# Side-chain replacements in a minibinder against an HPr family phosphocarrier protein

Target, an HPr family phosphocarrier protein from Gammaproteobacteria: MQEASVTIINKLGLHARAAGKLVETTSQFSCDITIEKEGRNVDGKSIMAMMMLAAGKGTEILVKTNGEDEEAAITAILALINNRFDEDE

Starting minibinder: GPPVYSEDQLDAYMDKIVEVLRSMEGREFDPKEFKRLVGLTKDQLIAVARFNPEFAPIVKILLAN

All structures and effects described here were computed by comparing predicted complexes, and none was measured.

## The surface from target Ser46 to Ala54

Trial 1, Arg22Val + Asn52Ile + Glu54Ile, was predicted to weaken binding greatly. In the starting binder, Arg22 hydrogen-bonded to the backbone of target Met52, and Asn52 lay against target Ile47. Glu54 hydrogen-bonded to target Ser46 and the backbone of Ile47 and Met48. Valine and isoleucine side chains cannot form such bonds, which may be why the model found no reliable placement for the variant. The starting sequence remained the working design.

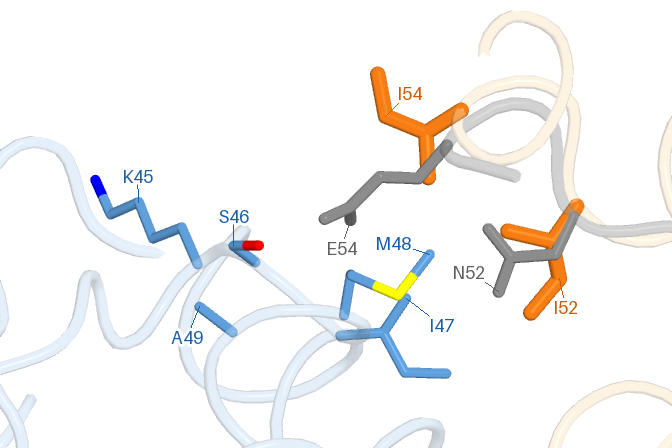
Glu54Ile and Asn52Ile overlaid on the earlier pose near target Ser46, Ile47 and Met48, with old side chains in gray, new ones in orange and target residues in blue. Here and below, any dashes link polar atoms that lie close in one sampled model; the text counts only contacts that most of the models share.

With Arg22Met + Glu25Leu + Phe55Trp in trial 2, the binder was far less likely to bind, by the model. The replacements removed Arg22's hydrogen-bonding group and the charge that paired Glu25 with target Arg40. They also enlarged the ring that had rested on target Ile47, Met48 and Met51. No dependable pose emerged, and any of the three could have been responsible.

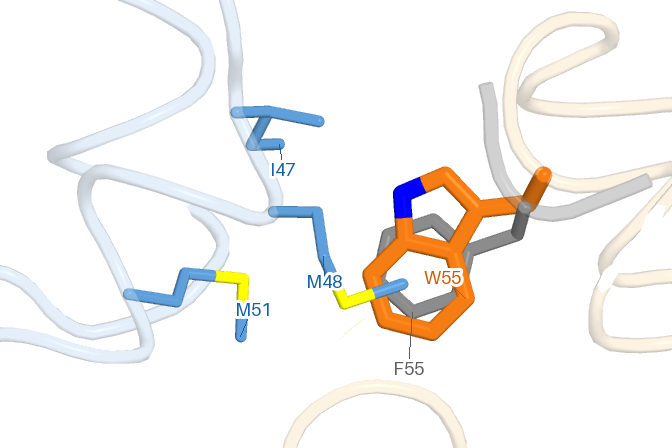
Phe55Trp superimposed on the earlier pose, beside target Ile47, Met48 and Met51.

Trial 3 combined Met14Phe + Arg22Tyr + Glu54Ser and was predicted to diminish binding sharply, leaving the complex ill defined. Rigid rings replaced flexible side chains that had touched target Ala16 and Met52. Serine can form hydrogen bonds, but it was probably too short to reach Glu54's partners.

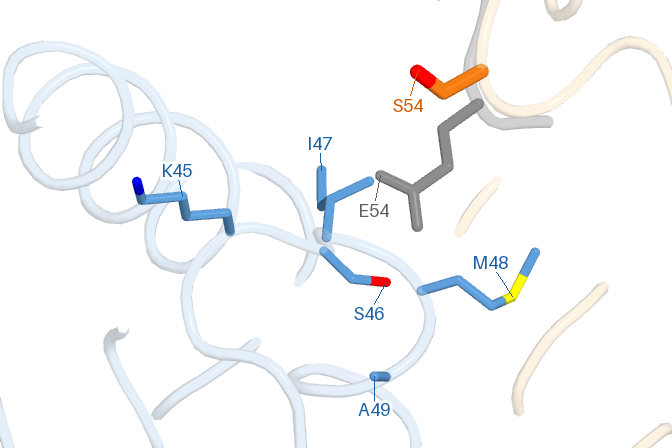
Glu54Ser laid onto the earlier pose, with target Lys45 through Ala49.

For Asp15Arg + Arg22Tyr + Phe55Tyr, trial 4, the model again predicted much weaker binding and gave no trustworthy pose. Binder Asp15 had hydrogen-bonded to the backbone of target Ala16, and arginine reversed its charge. The tyrosines displaced Arg22 from target Met52 and Ala54 and added a hydroxyl to a ring in nonpolar surroundings. Their separate effects could not be resolved.

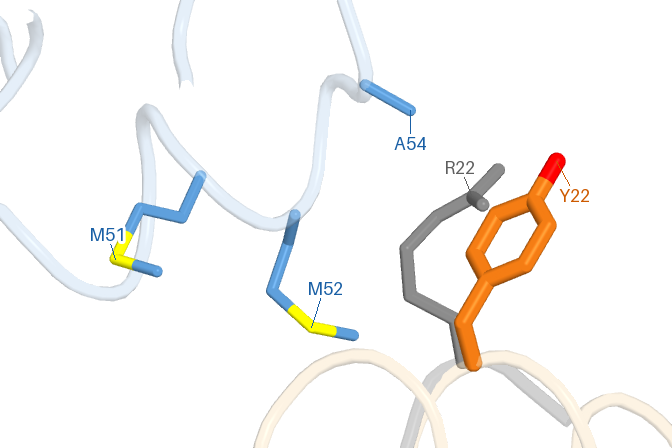
Arg22Tyr overlaid on the earlier pose, near target Met51, Met52 and Ala54.

## The helix starts at target Ala16 and Ile47

Trial 5 tested Asp15His alone, which was predicted to weaken binding. Target Ala16 begins a helix, where exposed backbone NH groups suit a negatively charged acceptor such as aspartate. The bulkier, mostly neutral histidine probably served less well there, although the pose was too uncertain to show its contacts.

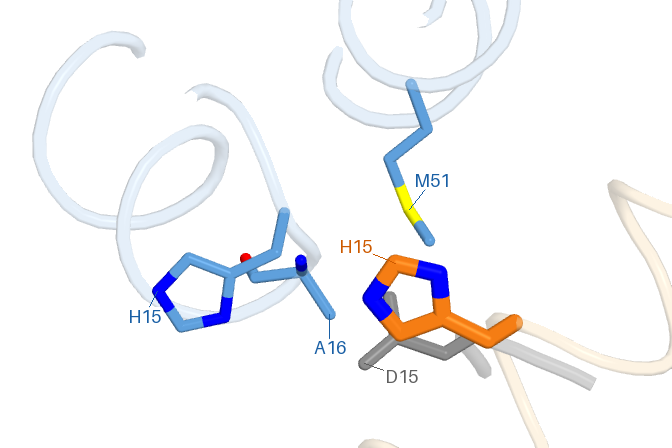
The binder's Asp15His replacement, with target His15, Ala16 and Met51.

Asn52His, in trial 6, made the design much less likely to bind, by the model, and left it without a clear placement. Binder Asn52 sat in the loop before the fourth helix and had only leaned on target Ile47. That contact does not explain so large an effect. Asparagine may have helped shape the turn that positioned Glu54 and Phe55.

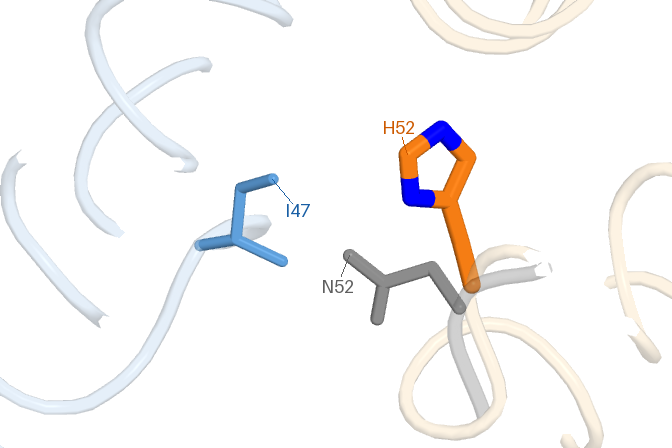
Asn52His superimposed on the earlier pose, next to target Ile47.

In trial 7, Asp15Gln was predicted to diminish binding, and its pose was also uncertain. Glutamine can accept a hydrogen bond, but it is longer than aspartate and uncharged. Together with the histidine result, this suggested that the backbone of target Ala16 favored a short, charged partner.

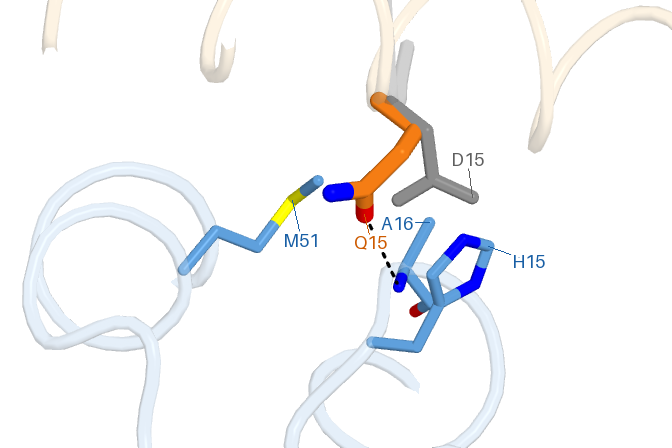
The binder's Asp15Gln replacement, near target His15, Ala16 and Met51.

Asp11Leu, trial 8, was predicted to strengthen binding greatly. Asp11, in the binder's first helix, had lain against target Ala16 and Arg17 and formed a salt bridge with the latter. Leucine gave up the bridge but kept both packing partners. A nonpolar side chain probably suited the alanine methyl group and the arginine's hydrocarbon stem better, while binder Asp8 could still pair with the charged tip. Leu11 was carried into the working design.

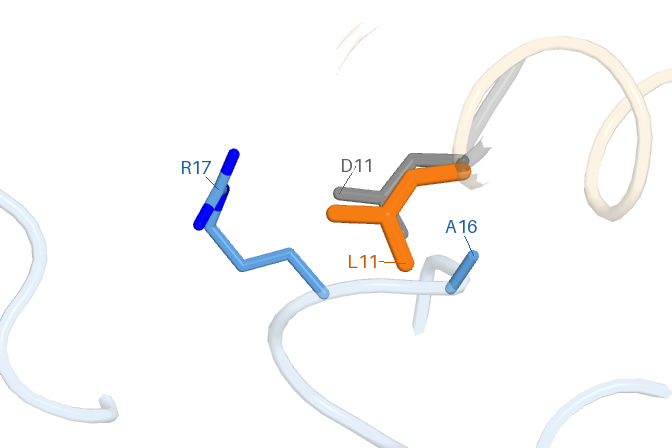
Asp11Leu beside target Ala16 and Arg17.

## Target Met52 and the binder's first helix

Trial 9 introduced Leu21Phe + Glu25Phe + Glu54Asp, for which the model predicted far weaker binding and no reliable pose. Binder Leu21 and Glu25 had both touched target Met52, and phenylalanine could not maintain Glu25's salt bridge to target Arg40. Aspartate kept the charge at position 54 but shortened its reach, perhaps too much for the hydrogen bonds around target Ser46. The loss could not be assigned to one replacement.

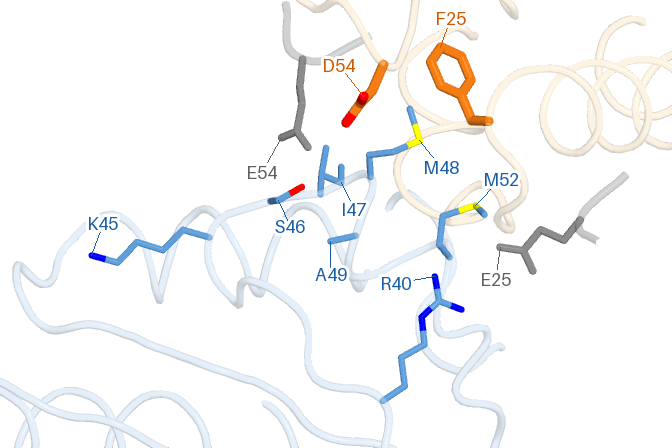
Glu54Asp and Glu25Phe laid onto the earlier pose, with target Arg40, Lys45 through Ala49, and Met52.

Leu11Ile + Leu21Phe + Arg22Ser, trial 10, was likewise far less likely to bind, by the model, and could not be placed with confidence. Isoleucine branches closer to the backbone than leucine and may have fitted target Ala16 and Arg17 differently. Beside target Met52, position 21 grew bulkier while position 22 lost the length that had supported its hydrogen bond. Any of these changes could have contributed.

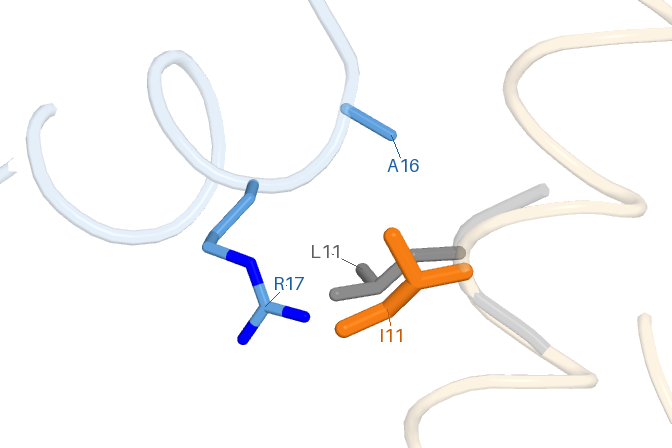
Leu11Ile next to target Ala16 and Arg17.

In trial 11, Tyr5Phe + Leu21Tyr + Pro53Arg was predicted to boost binding. Binder positions 5 and 53 made no sustained contact with the target before or afterward. Tyr21 lay against target Met52, as leucine had, and aromatic rings often pair well with methionine. The gain came despite the loss of the salt bridge between binder Glu25 and target Arg40. Indirect effects from positions 5 and 53 were also possible, so Tyr21 could not be given sole credit. All three replacements joined Leu11 in the working design.

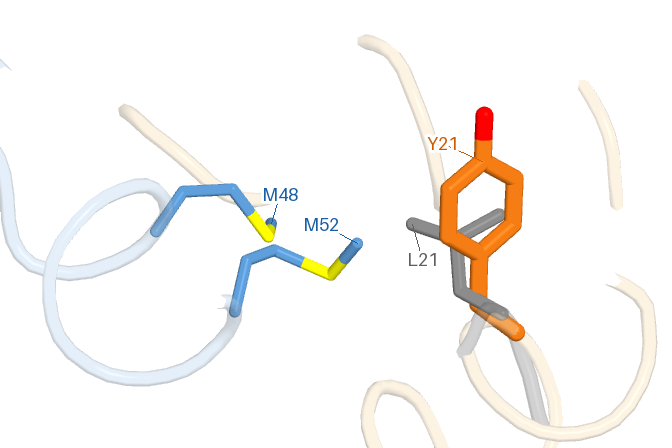
Leu21Tyr with target Met48 and Met52.

## Target Arg17, Ala16 and the Ser46 site

Asp8Thr, in trial 12, left predicted binding essentially unchanged. The salt bridge from binder Asp8 to target Arg17 became a hydrogen bond from threonine, suggesting that a full charge was unnecessary here. The working design kept Asp8.

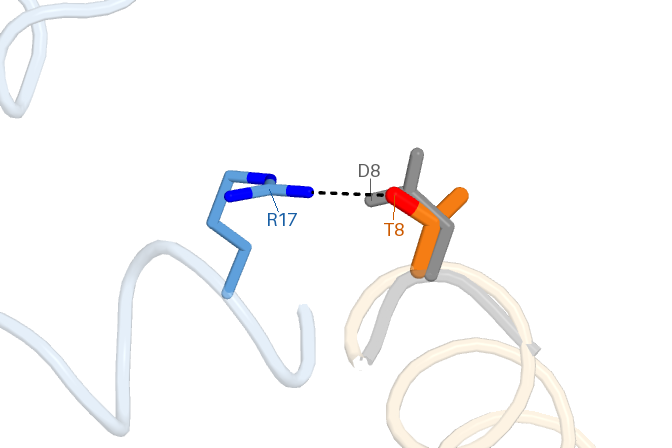
Asp8Thr beside target Arg17.

Trial 13, Asp15Tyr + Asn52Gln + Glu54Arg, was predicted to diminish binding severely and yielded no convincing pose. It removed both carboxylates that had bonded to the target backbone, and arginine at position 54 offered hydrogen-bond donors where an acceptor had been. Asn52 by then only grazed target Ile47, and the effect of lengthening it could not be separated from the others.

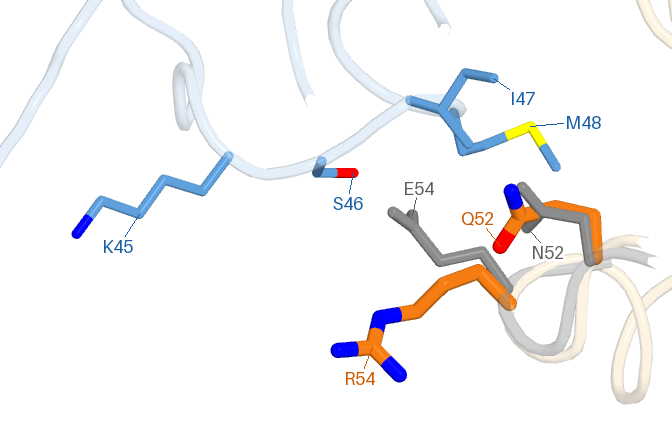
Glu54Arg and Asn52Gln overlaid on the earlier pose, near target Lys45 through Met48.

The single replacement Met14Trp, trial 14, was predicted to weaken binding greatly. Binder Met14 had rested against target Ala16. A broad, rigid indole probably could not fit where the slender methionine had, though the uncertain pose could not confirm a clash.

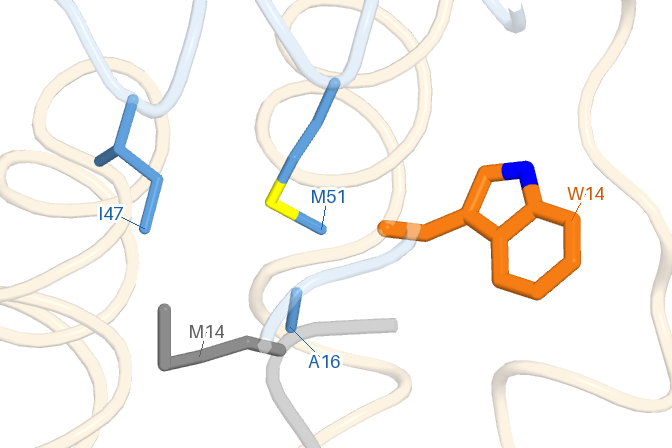
Met14Trp superimposed on the earlier pose, with target Ala16, Ile47 and Met51.

With Glu54Asn alone in trial 15, the design was far less likely to bind, by the model, and lost its well-defined placement. Glutamate had reached target Ser46 and the backbone of Ile47 and Met48, at the start of a helix. Asparagine is shorter and neutral, so it presumably could not cap that helix in the same way. This trial isolated the importance of Glu54, though it did not distinguish length from charge.

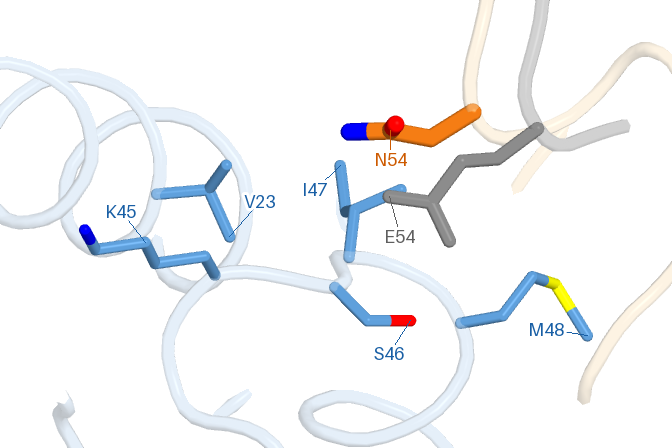
Glu54Asn near target Lys45 through Met48, with Val23 also drawn.

Trial 16, Asp8Glu, was predicted neither to strengthen nor to weaken binding appreciably. The longer acid only brushed target Arg17 and no longer formed the salt bridge. As with threonine, the result suggested that this bridge contributed little. Asp8 was retained.

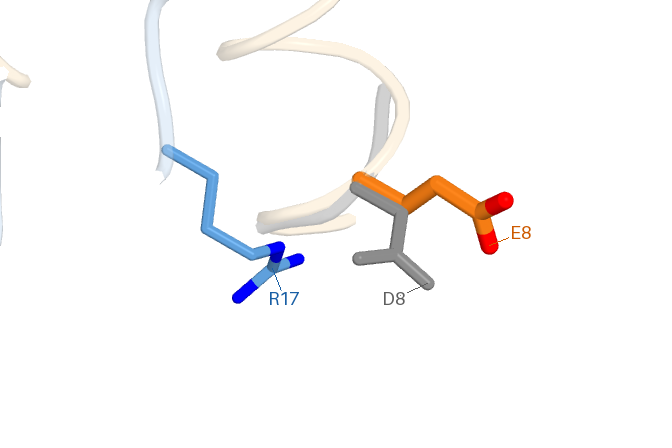
Asp8Glu next to target Arg17.

For Asp15Leu + Arg22Gln + Glu54Gly in trial 17, the model predicted a large loss of binding and no dependable pose. Glutamine removed a positive charge that sat close to target Arg40 in the working design, which might have eased repulsion. Any such benefit was probably outweighed by losing the hydrogen bonds from binder Asp15 and Glu54 to the two target helix starts.

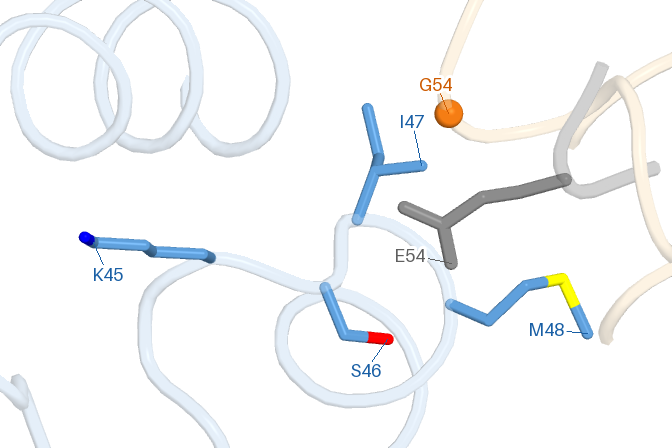
Glu54Gly with target Lys45 through Met48.

Trial 18, Glu25Gln + Glu54Met + Phe55Tyr, was predicted to weaken binding markedly, again without a reliable pose. Binder Glu25 had only slight contact with target Met52 by this stage, while Phe55 lay on target Met48 and Met51. Methionine approximated glutamate's length but lacked its carboxylate. In view of trial 15, that was a plausible cause, although the added hydroxyl at position 55 may also have mattered.

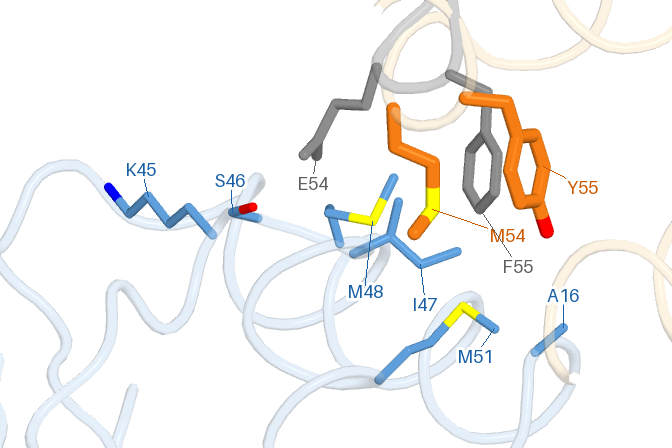
Glu54Met and Phe55Tyr laid onto the earlier pose, near target Ala16, Lys45 through Met48, and Met51.

## The final design and the target's preferences

The best design was that of trial 11, carrying Tyr5Phe + Asp11Leu + Leu21Tyr + Pro53Arg. It had a confidently modelled interface and was predicted to bind much more strongly than the starting design.

Final sequence: GPPVFSEDQLLAYMDKIVEVYRSMEGREFDPKEFKRLVGLTKDQLIAVARFNREFAPIVKILLAN

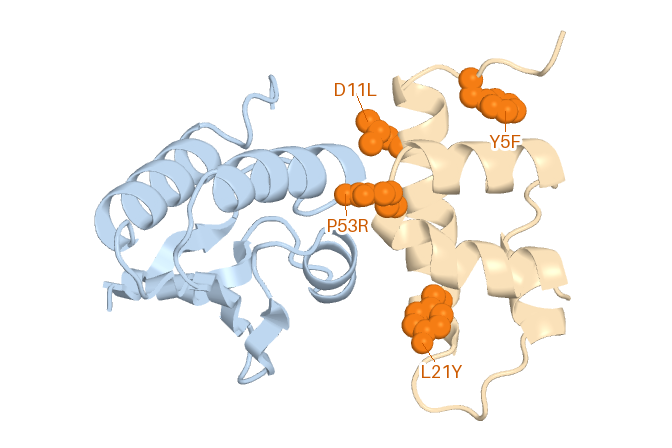
The whole final complex, with the target in pale blue, the binder in pale orange and side chains that differ from the start as orange spheres.

The predictions favored an acidic side chain at each of two target helix starts: binder Asp15 against the backbone of Ala16, and binder Glu54 against Ser46 and the backbone of Ile47 and Met48. Single replacements supported both preferences, with the larger effect at position 54.

Elsewhere, the predictions mostly favored nonpolar packing. Binder Leu11 on target Ala16 and Arg17 gave the clearest gain, and Met14 was preferred to tryptophan beside Ala16. Binder Val18, Tyr21 and Phe55 covered the patch formed by target Met48, Met51 and Met52, while Arg22 bonded to the Met52 backbone. None of these four was changed alone, so their individual importance remained uncertain, although every variant that replaced Arg22 or Phe55 had much weaker predicted binding.

The salt bridges to target Arg17 and Arg40 appeared dispensable, and binder position 8 tolerated aspartate, threonine or glutamate. The predictions argued against giving up Asp15 or Glu54, keeping aspartate at position 11, putting a bulky ring at position 14, or replacing the loop residue Asn52 with histidine.